# Editing a minibinder against a Nostoc C-type lysozyme inhibitor domain

The target is a C-type lysozyme inhibitor domain-containing protein from an unclassified Nostoc.

Target sequence: MIAHFALPASADSTANLLLNLQCEGGYNVNIWKTKKSSELLYRSASSNGNLSLGKGTSQATEGVRVYKFQNGNYQYWVWDGTLDSQQSGTLEVYKDNSIQQKYACTKR

Starting binder sequence: NNMTPKEVLKVLLDELVERVGGYEKFDEKYFEKVVEDLKKKARKNLKGAVRGRFIILLQNFLDDAKAGSVKEALRIFEHHIEHLL

Predicted complex (target, then binder):
Amino acid sequence: MIAHFALPASADSTANLLLNLQCEGGYNVNIWKTKKSSELLYRSASSNGNLSLGKGTSQATEGVRVYKFQNGNYQYWVWDGTLDSQQSGTLEVYKDNSIQQKYACTKR
Amino acid sequence: NNMTPKEVLKVLLDELVERVGGYEKFDEKYFEKVVEDLKKKARKNLKGAVRGRFIILLQNFLDDAKAGSVKEALRIFEHHIEHLL
Repeated sequence: MIAHFALPASADSTANLLLNLQCEGGYNVNIWKTKKSSELLYRSASSNGNLSLGKGTSQATEGVRVYKFQNGNYQYWVWDGTLDSQQSGTLEVYKDNSIQQKYACTKR
Repeated sequence: NNMTPKEVLKVLLDELVERVGGYEKFDEKYFEKVVEDLKKKARKNLKGAVRGRFIILLQNFLDDAKAGSVKEALRIFEHHIEHLL
């Protein structure tokens, strides 16, 4: 299936961008919040493909926030804030509660 | 205090394991006290994003232990601490 639509302005008008990360391995990661239902959305894009997840949750304390998404036995944790700088984030991928990959990211 | 953040995390992890690791069943009042004690130590001995991440992970441990097995909650917490930095 080939979709030739640019992301419509209505997609941006229906959700607010909360976080945009450029991560190791060529991944771009976005966190969005829908205006209507306040649902948290995860989007990642790379040369190997794209992943879209919904129904995210977040936790925040002490100036740190994590966004969490589930896809079967995989979990995607996106940290906003790191020791290294305000411009940093982290993508962690878990399978069955065990870390599989950890990507250092920079905020855009 | 001359401890590195990694050394502080290890000390706090070891304290959690020592105080709750022998429990087969979740004890809400006691586990909440232990977690609160560790949050206070984290506020004194950790800074910035490490502190916030550790406190989030402590709350997750409490929730996991309440919802499931204490042993599995500890395994998950230890795994997160090993990869926090």

All structures described here are computed models, and the binding outcomes are predictions drawn from them rather than measurements.

## R53H/H80A

The starting design is the first template. Its Arg53, in helix 3, lies against target Trp79 and hydrogen-bonds to Thr90, while His80, in helix 4, meets target Trp77 and Tyr94 and hydrogen-bonds to the latter. With both replaced, the modelled interaction gets much weaker, and the mutant cannot be placed reliably. Shortening two side chains that cover the target's aromatic rings probably removes too much support, though their shares cannot be separated.

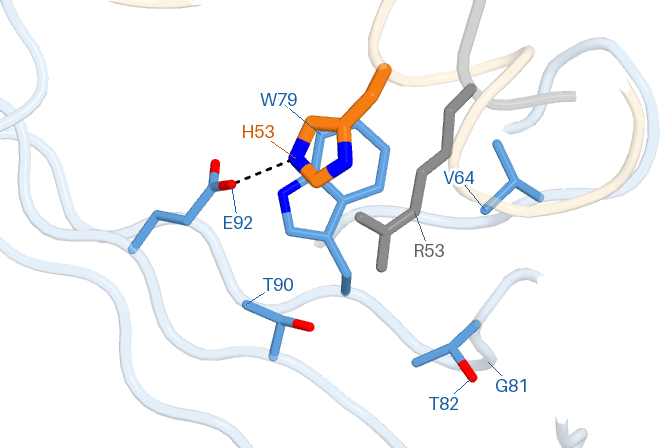
R53H near target Trp79 and Thr90, with the old side chain in gray, the new one in orange and target residues in blue. Each close-up shows one of several predicted models, with close polar atoms joined by dashes; a bond that most other predictions lack is treated as absent in the text.

## N45Y

Binder Asn45, in helix 2, has no lasting contact with the target. Tyrosine here strengthens the modelled interaction, and the mutant becomes the template. Tyr45 makes no steady contact either, but binder Ala49 moves from target Thr82 to Leu83, which Arg53 now also touches. The effect seems indirect, perhaps a small adjustment in how helix 3 sits.

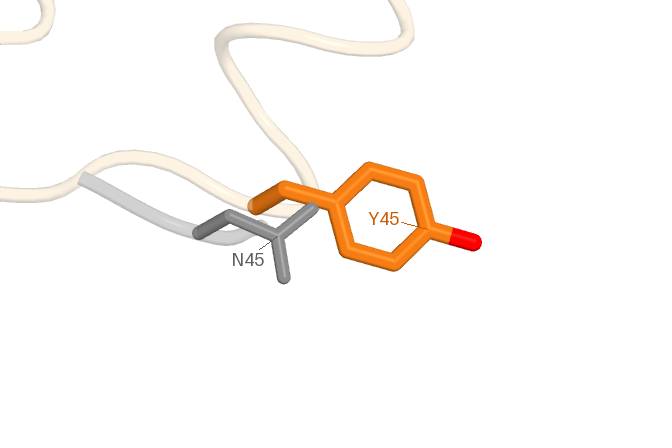
N45Y, with no target residue close enough to be drawn.

## I76F

Ile76, in binder helix 4, rests against target Asn97. The modelled interaction gets weaker with phenylalanine, so the edit is not kept. The ring does reach further, adding target Gln75, Trp77 and Tyr94, and binder Leu57 and Asn60 gain contact with target Trp79 and Trp77, respectively. However, binder His79 loses its hydrogen bond to the backbone of target Ile99. In these surroundings the ring may fit only at its neighbours' expense.

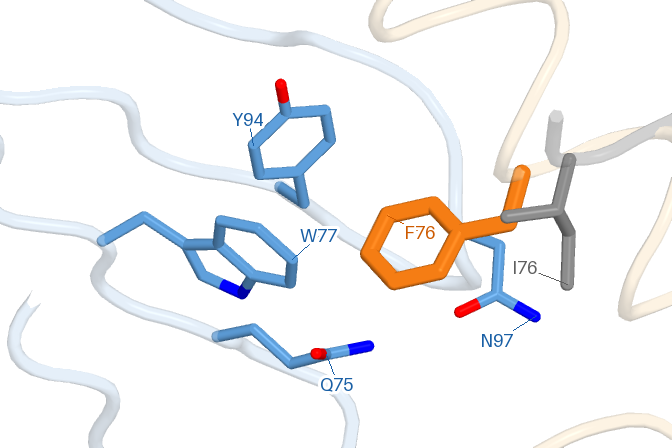
I76F among target Gln75, Trp77, Tyr94 and Asn97.

## E72Y

Glu72, also in binder helix 4, only grazes target Asn97. Replacing it with tyrosine leaves the modelled interaction far weaker. Tyr72 forms a hydrogen bond to Asn97, so the contacts do not explain the decline. An added bond is evidently no guarantee of a better design.

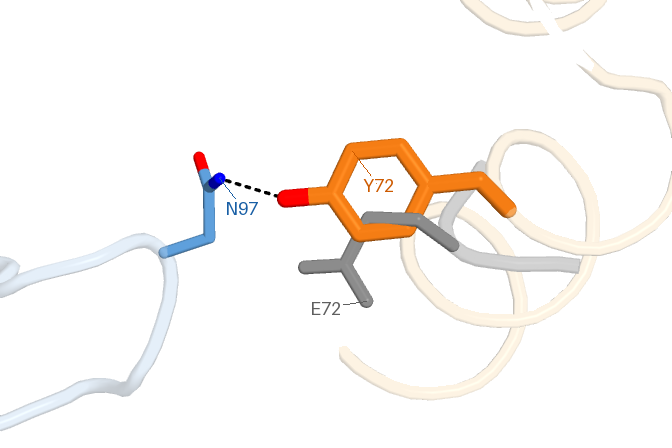
E72Y beside target Asn97.

## I76F/H80Q

Phenylalanine again replaces binder Ile76, which touches target Asn97, and glutamine replaces His80, which contacts target Trp77 and hydrogen-bonds to Tyr94. The modelled interaction gets stronger, and both edits enter the template.

Phe76 lies against target Trp77, Tyr94 and Asn97, and Gln80 stays against both aromatic residues without the hydrogen bond. Binder Leu57 and Asn60 again gain their tryptophan contacts, while a few others lapse, including that of Ile56 with target Val66. Since I76F alone is unfavourable, the glutamine makes the difference here. One turn along the helix, its flexible side chain may accommodate the phenyl ring better than histidine does, although H80Q is not tested by itself.

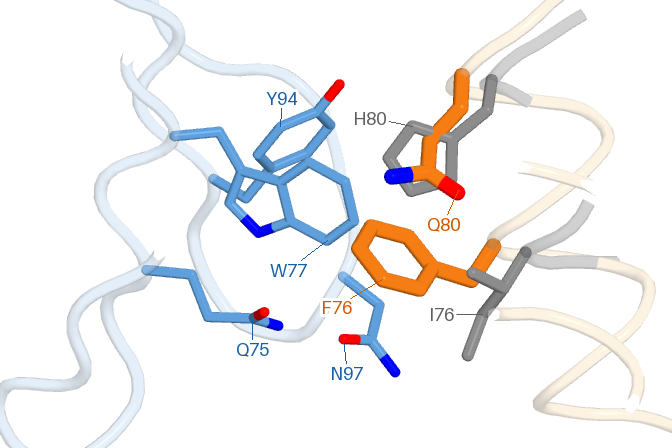
I76F/H80Q facing target Gln75, Trp77, Tyr94 and Asn97.

## V50T/H83F

Binder Val50, in helix 3, contacts target Leu83. His83, near the end of helix 4, lies against target Ile99 and has a backbone hydrogen bond with Lys102. This mutant weakens the modelled interaction and is set aside. Thr50 scarcely reaches Leu83, and Phe83 touches Ile99 and Lys102 without the bond. A polar hydroxyl may suit the leucine poorly, but either edit could be responsible.

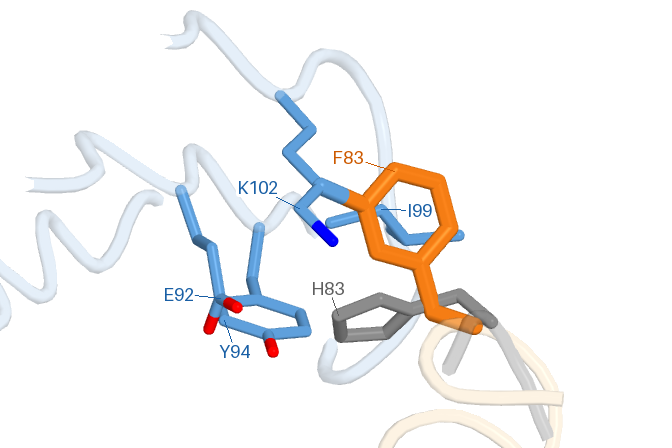
H83F near target Tyr94, Ile99 and Lys102.

## E72D/H83F

In the current template, binder Glu72 hydrogen-bonds to target Asn97. It is shortened to aspartate, while His83, the partner of target Ile99 and Lys102, again becomes phenylalanine. A large drop in the modelled interaction follows. Phe83 keeps the backbone bond this time, but Asp72 hardly reaches Asn97, and binder His79 loses contact with target Ser98. The shorter acid is a plausible cause, though H83F also appears in the preceding weaker mutant and may contribute.

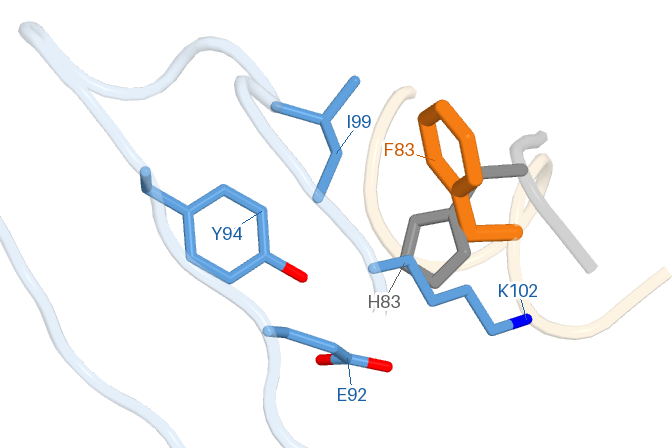
H83F alongside target Glu92, Tyr94, Ile99 and Lys102.

## A67N/L85Q

Neither Ala67, in binder helix 3, nor the C-terminal Leu85 touches the target consistently. With both made polar, the modelled interaction gets stronger, and this mutant is the new template. Asn67 remains off the interface, and Gln85 just brushes target Leu83 and Lys102. Elsewhere, binder Ile56 regains target Val66 and Asn60 hydrogen-bonds to target Gln59. A subtle resettling of helix 3 may contribute, but those same gains accompany V50T/H83F, so they are an incomplete explanation.

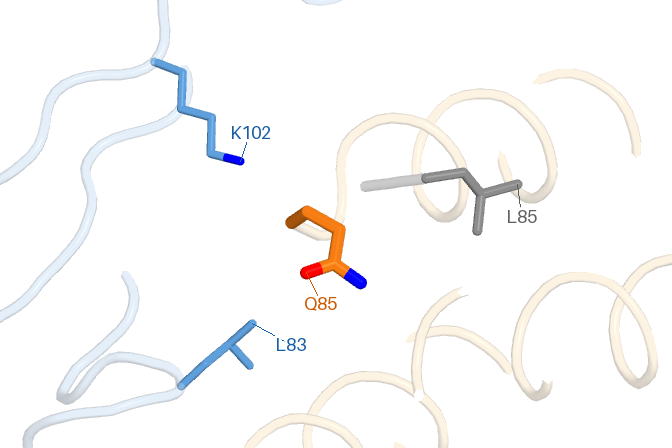
L85Q near target Leu83 and Lys102, with the old binder laid onto the new pose.

## R43E/E72D

Binder Arg43, in helix 2, forms a salt bridge with target Glu62, and Glu72 hydrogen-bonds to target Asn97. The modelled interaction is far weaker after these edits, and no dependable arrangement of the complex emerges. Reversing the charge at position 43 would set one carboxylate against another, while aspartate may again be too short at 72. Both could matter.

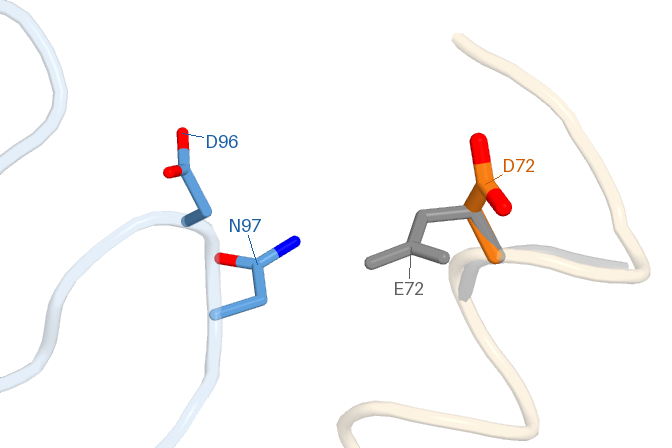
E72D near target Asp96 and Asn97, with the mutant laid onto the template's pose.

## H79S

His79, in binder helix 4, rests on target Ser98 and Ile99 and hydrogen-bonds to the Ile99 backbone. Serine weakens the modelled interaction, and the template stands. Ser79 has no persistent target contact. This single edit suggests that histidine's reach and bonding help hold helix 4 against the edge of the target strand.

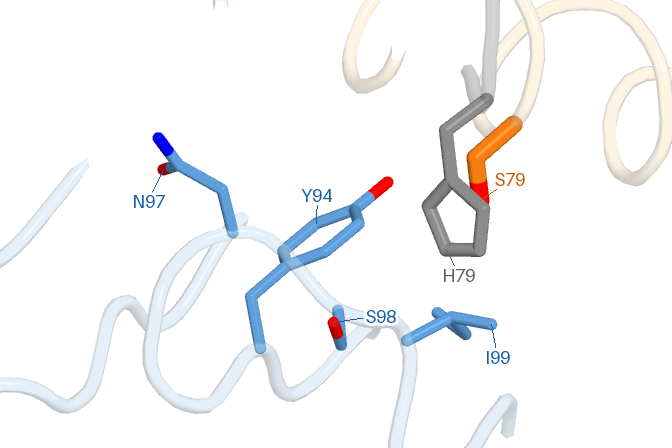
H79S opposite target Asn97, Ser98 and Ile99.

## L57I/H79R

Binder Leu57, in helix 3, spans target Trp77 and Trp79, and His79 engages target Ser98 and Ile99. The modelled interaction gets weaker with isoleucine and arginine in their places. Ile57 retains only Trp79, and Arg79 merely skims Asn97 and Ser98. Binder Arg75 trades its hydrogen bond to the target Asn97 backbone for one to Ser98, and Glu72 loses its bond to Asn97. Shape appears to matter: a differently branched isomer does not reproduce the leucine's contacts, nor does a longer polar chain reproduce the histidine's.

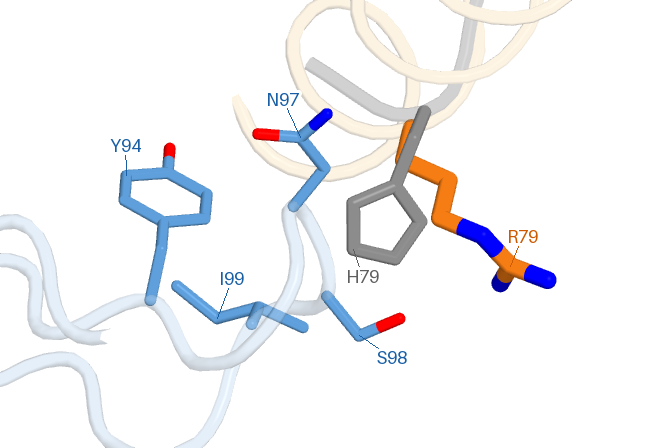
H79R near target Asn97, Ser98 and Ile99.

## N67A/F76I

These edits restore two starting residues, replacing binder Asn67, which has no steady partner, and Phe76, which meets target Trp77, Tyr94 and Asn97. The modelled interaction becomes much weaker. Ala67 stays clear of the target, and Ile76 reaches only Asn97. Binder Asn60 also loses its contact with target Trp77 and its hydrogen bond to Lys68. Removal of the ring is the likelier cause, although position 67 may play a part.

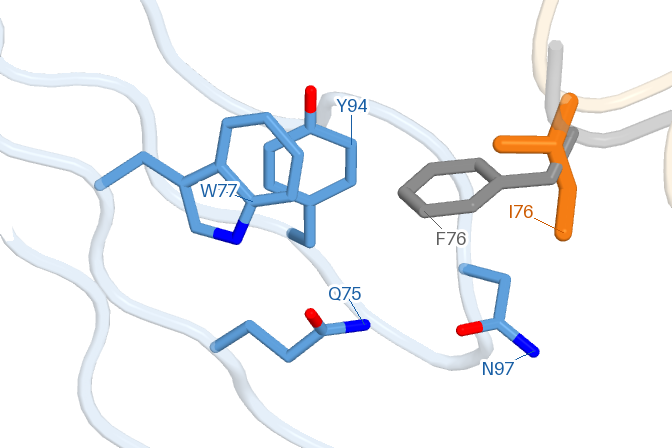
F76I facing target Trp77, Tyr94 and Asn97.

## A49S/F76L

Binder Ala49, in helix 3, touches target Leu83, while Phe76 covers target Trp77, Tyr94 and Asn97. Serine and leucine at these positions greatly weaken the modelled interaction. Ser49 has only glancing contact with target Val64 and Gly81, and binder Val50 comes away from Leu83. Like isoleucine, Leu76 touches only Asn97, and binder Asn60 again loses target Trp77. The repeated pattern suggests that an aliphatic chain cannot replace the ring in this template, though the serine may add to the loss.

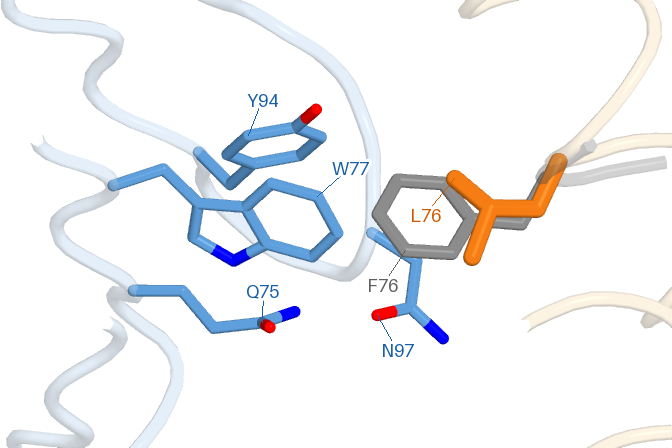
F76L facing target Gln75, Trp77, Tyr94 and Asn97.

## A49Y/Q80M

Tyrosine replaces binder Ala49 beside target Leu83, and methionine replaces Gln80 against target Trp77 and Tyr94. The result is a weaker modelled interaction. Met80 keeps both aromatic partners, while Tyr49 reaches target Val64, Trp79, Gly81 and Ser88 and hydrogen-bonds to Thr90. Yet neither Tyr49 nor binder Val50 now holds Leu83, and Asn60 leaves target Trp77. The bulky tyrosine may displace helix 3, but the methionine's effect is not isolated.

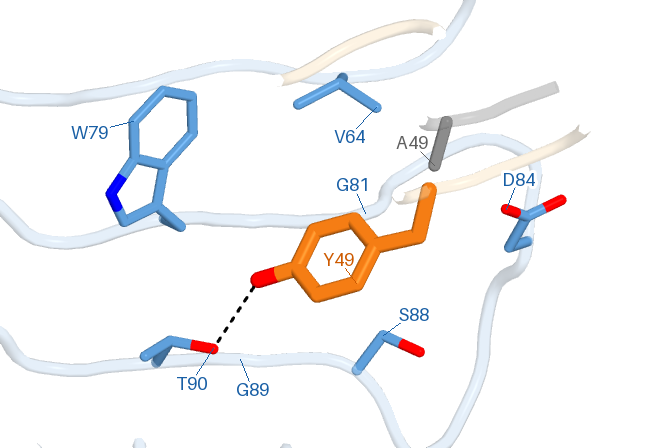
A49Y among target Val64, Trp79, Gly81, Ser88 and Thr90.

## A49M/R53L

Binder Ala49 contacts target Leu83, and Arg53 now lies on target Trp79 while hydrogen-bonding to the Gly81 backbone. With methionine and leucine substituted, the modelled interaction gets far weaker, and the binder's placement becomes uncertain. Leucine can provide neither that hydrogen bond nor a positive charge beside the indole ring, and methionine may crowd the target loop.

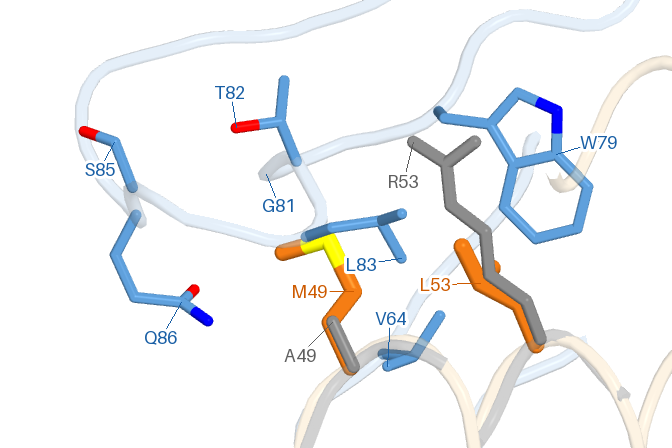
A49M/R53L near target Trp79, Gly81 and Leu83, with the mutant laid onto the template's pose.

## R53W/I55K

Tryptophan replaces binder Arg53, the partner of target Trp79 and Gly81, and lysine replaces Ile55, which sits against target Thr61. The modelled interaction weakens greatly, leaving no trustworthy complex to inspect. A rigid indole probably cannot match arginine's flexible reach, and lysine may cover the threonine less well than isoleucine. Histidine, leucine and tryptophan at position 53 all accompany large losses, though always with a second edit.

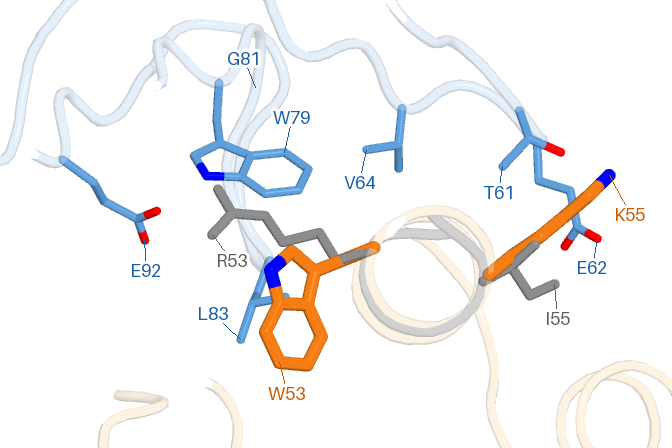
R53W/I55K near target Thr61, Glu62, Trp79 and Gly81, with the mutant laid onto the template's pose.

## The resulting design and the target's preferences

The best design carries N45Y/A67N/I76F/H80Q/L85Q. Its modelled interaction is far stronger than that of the starting binder, and its interface is predicted with confidence.

Final binder sequence: NNMTPKEVLKVLLDELVERVGGYEKFDEKYFEKVVEDLKKKARKYLKGAVRGRFIILLQNFLDDAKNGSVKEALRFFEHQIEHLQ

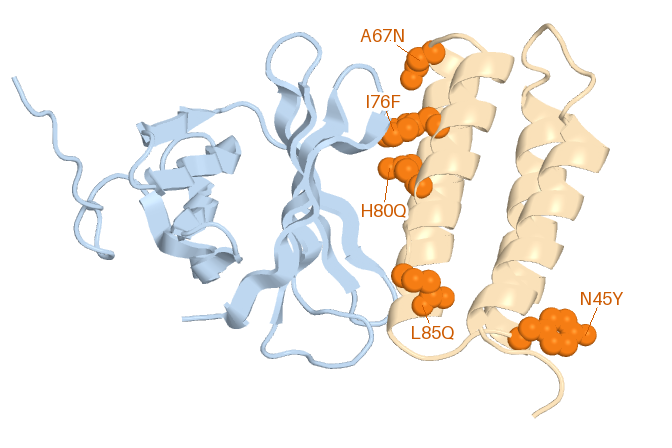
The whole final complex, with the target in pale blue, the binder in pale orange and side chains that differ from the start as orange spheres.

The predictions favor a binder that covers the target's aromatic strand residues, Trp77, Trp79 and Tyr94. Phenylalanine at binder position 76 serves when paired with glutamine at 80, supported by Leu57 across the tryptophans and arginine at 53. Hydrophobic Ile55 and Ile56, never varied alone, cover the target surface around Thr61, while small nonpolar residues at 49 and 50 suit target Leu83.

Around this centre, the favored models keep polar side chains of suitable length and charge. Binder Arg43 and Arg51 pair with target Glu62, Asn60 bonds to target Gln59 and Lys68, and Glu72 and Arg75 bond to target Asn97. Histidines at 79 and 83 hold the target strand at Ile99 and Lys102. Positions with little direct contact, such as 45, 67 and 85, are also worth varying.

The predictions argue against replacing Arg53 or His79, placing an acid opposite target Glu62, using aspartate or tyrosine at 72, enlarging Ala49, or separating Phe76 from Gln80, although several of these cautions rest on paired edits. Extra contacts at one position are best avoided when they cost the surrounding residues their hold on the target.